# Designing a minibinder against a schistosome glutathione transferase

The binder covers a largely helical surface of glutathione transferase from Schistosomatidae, where hydrophobic side chains lie among charged ones and several loops line the edges. It has 74 residues and three helices. All structures and outcomes here are computed, so even a believable effect on binding remains an unmeasured prediction.

Target sequence: MHLKRNDPKPLIDPNRLTLIGFRFCPYVDRVRLILSYYKIDYDLINISLASKPEWFLEMYPTGKVPLLLLPNEQKLPESDEIIRHIDKLYGSETLLSHCGIEEFDKAKELITGISRPSYMITCMPEINLCDVSLYRAACNKINDAIKGPYFTGPELSLADLILFPHLHRFEVVMGRITAR

Starting binder: SLSKLYRMRRAIARPFGRADRDDELVEFLIDQQYRDSGGELSREEVAEAMARRSRRVLEELERDDGFDSRRLRD

This is the structural model for those sequences.
Amino acid sequence: MHLKRNDPKPLIDPNRLTLIGFRFCPYVDRVRLILSYYKIDYDLINISLASKPEWFLEMYPTGKVPLLLLPNEQKLPESDEIIRHIDKLYGSETLLSHCGIEEFDKAKELITGISRPSYMITCMPEINLCDVSLYRAACNKINDAIKGPYFTGPELSLADLILFPHLHRFEVVMGRITAR
Amino acid sequence: SLSKLYRMRRAIARPFGRADRDDELVEFLIDQQYRDSGGELSREEVAEAMARRSRRVLEELERDDGFDSRRLRD
Repeated sequence: MHLKRNDPKPLIDPNRLTLIGFRFCPYVDRVRLILSYYKIDYDLINISLASKPEWFLEMYPTGKVPLLLLPNEQKLPESDEIIRHIDKLYGSETLLSHCGIEEFDKAKELITGISRPSYMITCMPEINLCDVSLYRAACNKINDAIKGPYFTGPELSLADLILFPHLHRFEVVMGRITAR
Repeated sequence: SLSKLYRMRRAIARPFGRADRDDELVEFLIDQQYRDSGGELSREEVAEAMARRSRRVLEELERDDGFDSRRLRD
């Protein structure tokens, strides 16, 4: 269920982590993956992006998801910063240590080539062949950078959490829609 | 060949499980395009148009030898 304009603000427990997100957002999924990996308990509030609640825009005028509310409602925005924060507090930077900051930044750079073309291909009613070519080129760049089985080698890292939700979303949409 | 990318994606999915929301995502996107169509097409006609469009996209991607759409349909 997604809260929208005119829906009241839900109770937020100040002693718990609260993730404000959107059920199908790949950036929100980065945060959900690391919370699941470390088995961290949290509350989830999903909002409509087409009709954002006024209480959300009042607390965070930028209006983007994910937004992680720390205890006492301290706000932590930006999915890449959120996963670094969680890795540090709950995992002693273990997932970052598996790739290093340079490969983490490389993964962030590589995924920018995916996110817009994949959205245009999967979510828009008309085909733009330029976006198909951009998606293919971005996939090739990522594929060439993978050391395997994970992005930087044998161990899961923050770089994988950056990349996976966008790649998985494309596979699900294209695979399941065409099977209908 | 995008074989490393496909293997990486599968390796990541294993410890986290598959997203049990995958069918919900597809239904959400159909509903969104149906609302955006302004009622000119039925929901089923919108879904069929999306499927046809997506098949053309996959055909275009497969012209690059590295893309294998069969791995998307599991």

Every substitution is in the binder. Each mutant is built from, and compared with, the current lead, which is the best design so far.

## Around the target's His168 to Arg176 helix

Problem: What does L61K, in helix 3, do to the starting design?

Solution: It is predicted to be tolerated, and the current lead stays. Leu61 rests against the target's Val132, Tyr135, Arg136 and Phe170. Lysine gives these up for a salt bridge to the target's Glu171, while the binder's Arg9 loses its own bridge to that residue. The gains and losses may roughly cancel.

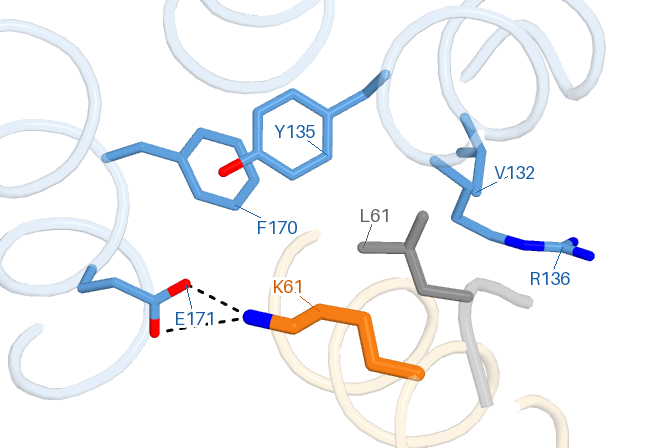
L61K beside the target's Val132, Tyr135, Arg136, Phe170 and Glu171, with the old side chain gray, the new one orange and target residues blue. Throughout, dashed lines are the polar contacts of just the one model drawn; a bond that most other predictions lack is treated as absent in the text.

Problem: How does D22L, in the loop before helix 2, fare?

Solution: Little change in affinity is expected, and it is not kept. Asp22 hydrogen-bonds to the target's His168, pairs with Arg176 and touches Val172. Leucine retains only the Val172 contact, suggesting that those polar links contribute little overall.

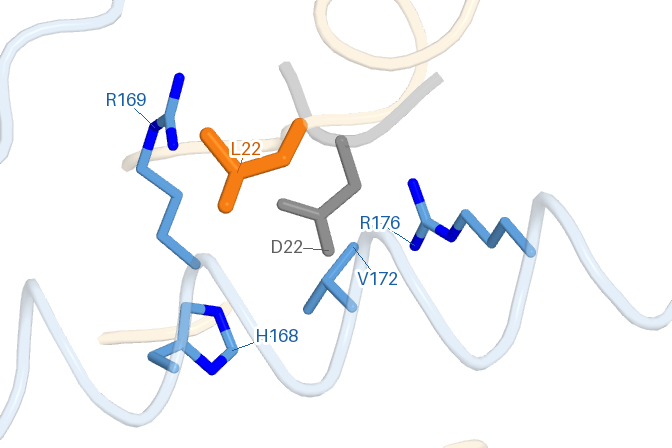
D22L with the target's His168, Arg169, Val172 and Arg176.

Problem: What follows from F28Y and L29E in helix 2, with L72S near the C-terminus?

Solution: This mutant is expected to enhance affinity and becomes the current lead, carrying all three substitutions forward. Tyr28 lies against the target's Phe22 and Phe24, as phenylalanine did. Glu29 keeps leucine's contact with the target's Val173 and adds a salt bridge to Arg169, while Ser72 largely withdraws from the target's Glu171. The new charge pair is a plausible contributor, but no substitution can take sole credit.

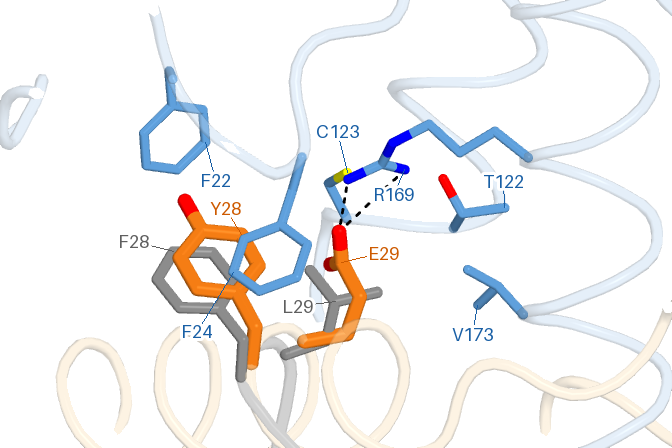
L29E and F28Y near the target's Phe22, Phe24, Arg169 and Val173.

## Helix 3 and the loops

Problem: What is the effect of S1L at the N-terminus, with R53N and S54T in helix 3?

Solution: The combination is predicted to be damaging and is dropped. Arg53 hydrogen-bonds to the target's backbone at Ile121, Thr122 and Met124, whereas the shorter asparagine reaches only Met124. Leu1 loses serine's backbone hydrogen bond to the target's Asn143. Thr54 adds the target's Ile177 and Thr178 to an existing Met174 contact, apparently without making up for the losses.

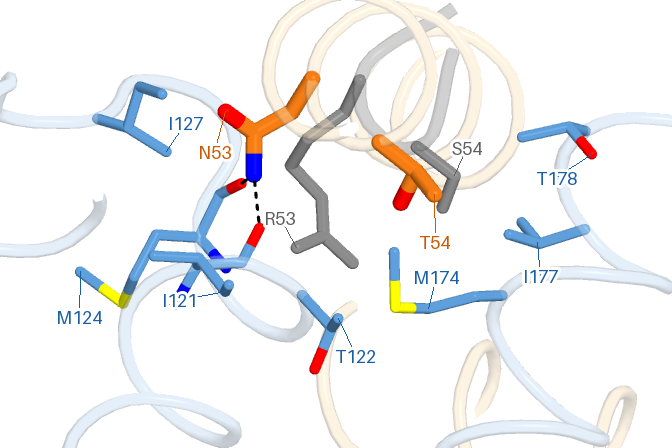
R53N and S54T with the target's Ile121, Thr122, Met124, Met174, Ile177 and Thr178.

Problem: How does D64N, just beyond helix 3, compare?

Solution: The prediction is neutral, so the current lead stands. Asparagine still touches the target's Arg136 but lacks the charge for aspartate's salt bridge, which therefore seems dispensable.

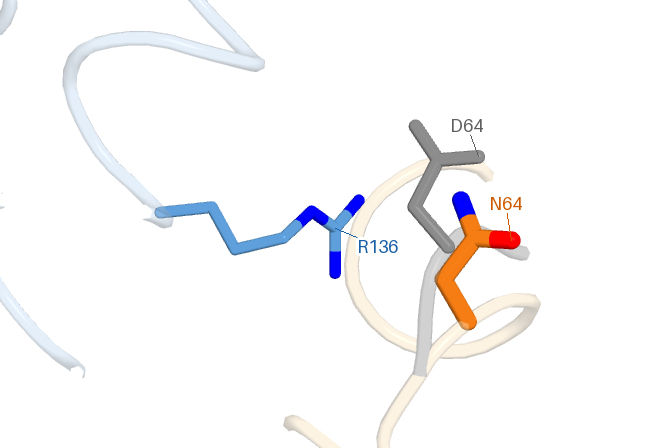
D64N next to the target's Arg136.

Problem: What happens with D20E, in the loop before helix 2?

Solution: This substitution is predicted to be tolerated, without displacing the current lead. Both acids only graze the target's His168, Val172 and Arg176, so the extra length finds no firm partner.

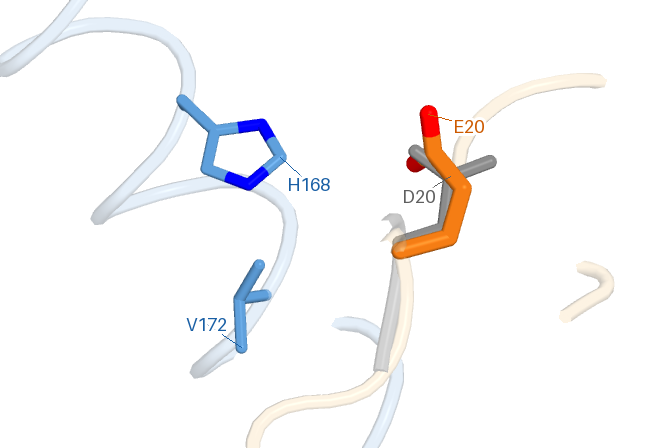
D20E near the target's His168 and Val172.

## Helix 2 and its surroundings

Problem: What comes of S3Q in helix 1, E29R in helix 2 and F67L in the tail?

Solution: Affinity is expected to stay about level, and none is retained. Arg29 replaces the salt bridge with a like charge beside the target's Arg169, yet it still meets Val173 and also reaches Cys123. Binder positions 3 and 67 have little target contact before or after. A long side chain at 29 may make up for an unfavorable charge, although the other substitutions blur that inference.

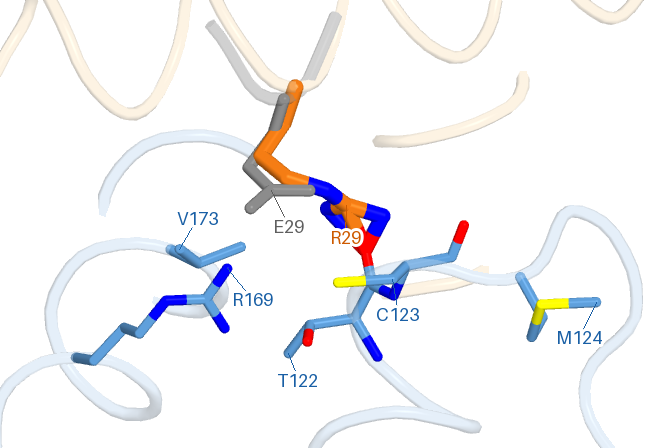
E29R among the target's Thr122, Cys123, Met124, Arg169 and Val173.

Problem: How do Y6F in helix 1, R21Y in the following loop and Y28L in helix 2 perform?

Solution: Together they are expected to reduce affinity, so the mutant is set aside. Leu28 keeps the target's Phe24 but loses Phe22, shrinking an aromatic cluster. Tyr21 leaves the target's Arg176 for Phe24 and Arg32, and Phe6 moves closer to its Glu171. The binder's Arg18 and Ala19 also lose hold of the target's His168, though the binder's Asp22 picks it up. Either the smaller side chain at 28 or the altered loop could be responsible.

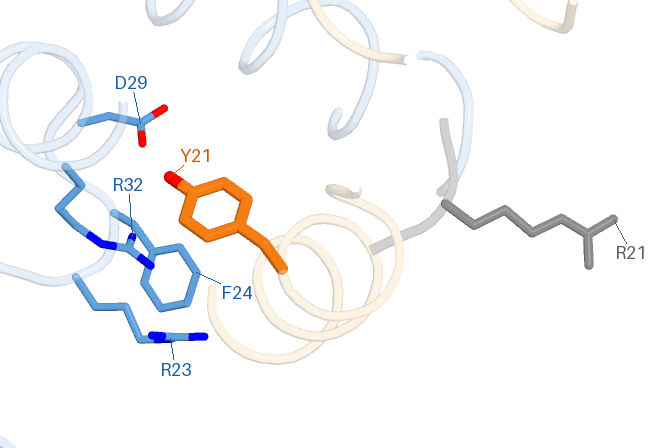
R21Y, with the old binder laid onto the new pose, near the target's Arg23, Phe24, Asp29 and Arg32.

Problem: What does E29A, in helix 2, do alone?

Solution: Alanine is predicted to be damaging, and Glu29 stays. Contact with the target's Val173 survives, but the Arg169 salt bridge disappears. Since the Arg29 mutant holds level without that bridge, charge is probably only part of the explanation. Alanine may also be too short to fill the site.

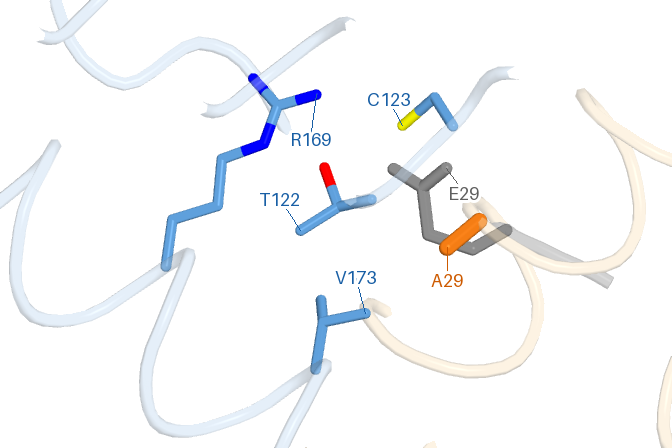
E29A with the target's Thr122, Cys123, Arg169 and Val173.

Problem: What results from E24D and L25I in helix 2, with A51S in helix 3?

Solution: The set is predicted to be tolerated but is not adopted. Asp24 preserves the salt bridge to the target's Arg23 and the contact with Phe24. Ile25 loses the target's Val172 while keeping Phe24, Arg169 and Val173. Ser51 stays against the target's Ile177 and adds a hydrogen bond to its backbone. These conservative changes leave most interactions intact.

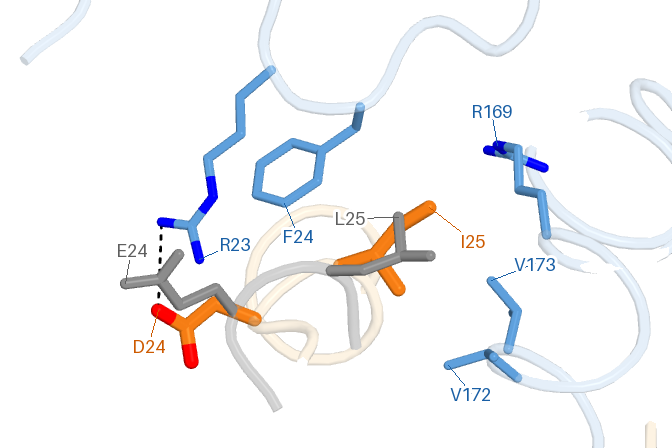
L25I and E24D beside the target's Arg23, Phe24, Arg169, Val172 and Val173.

## Across the three helices

Problem: How does E60Q, in helix 3, fare?

Solution: No appreciable shift in affinity is expected, and the current lead remains. Glutamate touches the target's Leu129, and glutamine touches Val132 instead. Neither forms a salt bridge, which may be why the charge matters little.

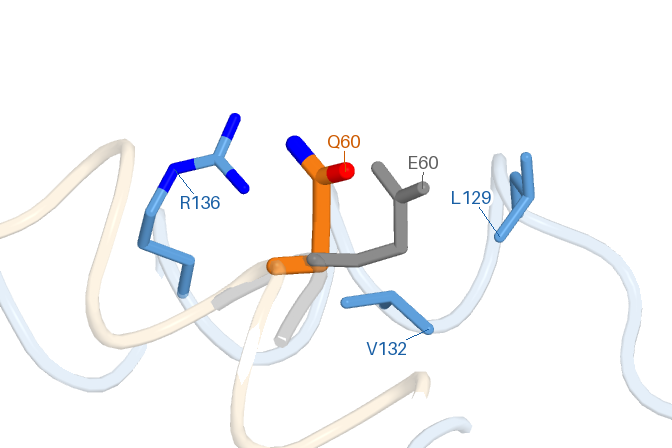
E60Q near the target's Leu129, Val132 and Arg136.

Problem: What is the effect of M8L, V26E and V57T, one in each helix?

Solution: This mutant is expected to reduce affinity sharply and is discarded. Leu8 keeps the target's Ile146 and Tyr150 but exchanges Phe151 and Leu163 for Leu167. Glu26 loses valine's contacts with the target's Arg176 and Ile177 and finds no lasting partner. Thr57 retains the target's Met174 but lets go of Ile121, Ile127 and Val132.

The binder also shifts on the target. Putting polar groups in place of two valines while reshaping the contact at position 8 probably unsettles the hydrophobic fit, though each substitution's share is unknown.

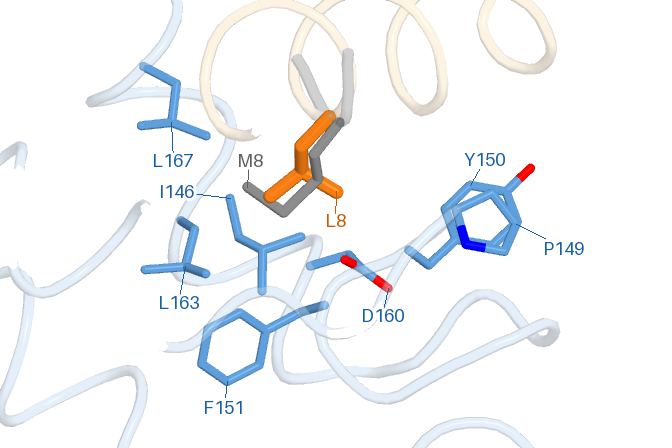
M8L among the target's Ile146, Tyr150, Phe151, Leu163 and Leu167.

Problem: What follows from L5W and Y6M in helix 1, with E24Q in helix 2?

Solution: The predicted effect is damaging, and none is carried forward. Trp5 keeps the target's Asn143 and Leu167 and gains Glu171, but loses Cys139 and Ile142, perhaps because its ring is too bulky to sit where leucine does. Neutral Gln24 still touches the target's Phe24 but forfeits the Arg23 salt bridge. Met6, like tyrosine, only brushes the target's Glu171. Positions 5 and 24 are the likelier causes.

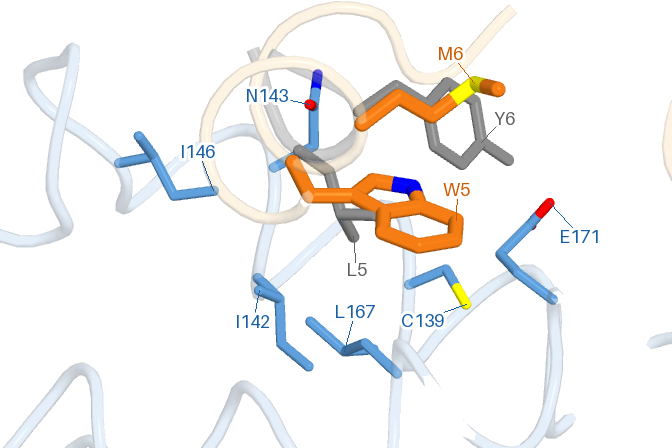
L5W and Y6M near the target's Cys139, Ile142, Asn143, Leu167 and Glu171.

Problem: How do D22N in the loop, E29K in helix 2 and R53F in helix 3 compare?

Solution: They are expected to reduce affinity, leaving the current lead in place. Phe53 spreads across the target's Ile121, Met124 to Ile127 and Met174, but its ring cannot make arginine's hydrogen bonds to the backbone. Lys29 gains a hydrogen bond to the backbone of the target's Thr122 while placing a positive charge near Arg169. Asn22 trades the lead's salt bridge with the target's Arg23 for contact with Val172. Earlier mutants accept leucine at 22 and arginine at 29, so suspicion falls on Phe53, without proof.

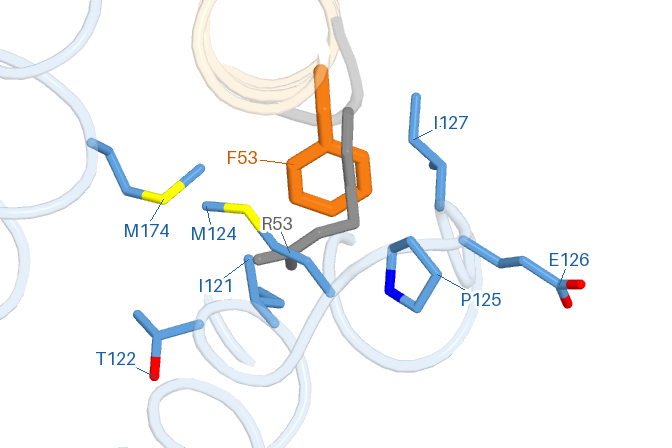
R53F against the target's Ile121, Thr122, Met124, Pro125, Glu126, Ile127 and Met174.

Problem: What does R53K, in helix 3, do alone?

Solution: Lysine is predicted to be advantageous, and this mutant becomes the current lead. Like arginine, it hydrogen-bonds to the target's backbone at Ile121, Thr122 and Met124 and leans on Ile127. The unchanged contacts do not explain the gain, although a compact ammonium group might fit among backbone carbonyls more easily.

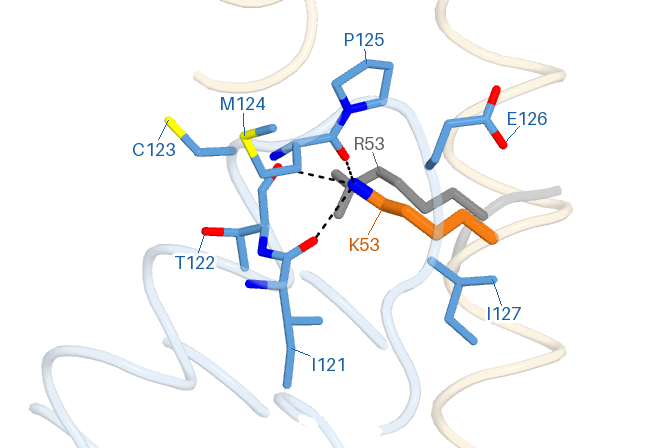
R53K beside the target's Ile121, Thr122, Met124 and Ile127.

## What this target wants from a binder

The best design overall carries F28Y, L29E, R53K and L72S. It is predicted to bind better than the starting design, with a confidently modelled interface.

Final binder: SLSKLYRMRRAIARPFGRADRDDELVEYEIDQQYRDSGGELSREEVAEAMARKSRRVLEELERDDGFDSRRSRD

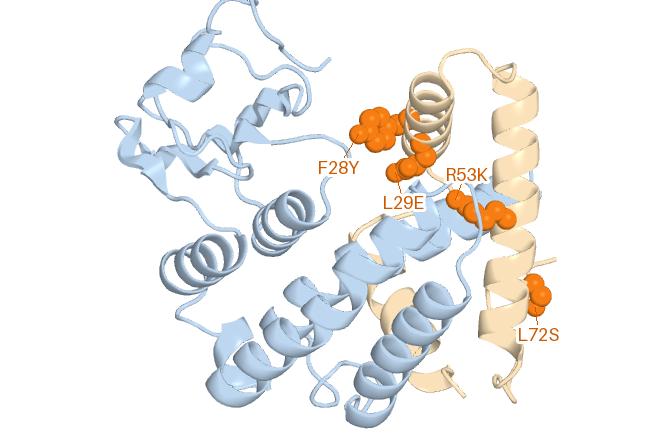
The final complex, with the target pale blue, the binder pale orange and side chains that differ from the start as orange spheres.

The predictions favor a long, positively charged hydrogen-bond donor at binder position 53, preferably lysine, facing the target's backbone from Ile121 to Met124. At binder position 29 they favor glutamate, which meets both Arg169 and Val173 of the target. Arginine there is tolerated in one combination, but alanine is disfavored.

Evidence from combined substitutions favors keeping the binder's hydrophobic Leu5, Met8, Val26 and Val57, an aromatic ring at 28 against the target's Phe22 and Phe24, and an acid at 24 for the target's Arg23. The binder's Ile12 and Phe16 also supply hydrophobic contacts but remain untested. Binder positions 20, 22, 60, 61 and 64 each accept the single substitution tried.

The predictions argue against polar replacements for the two valines, a bulky ring at 5, and side chains at 53 that cannot maintain its backbone hydrogen bonds, though each of these warnings comes from a mutant with several substitutions.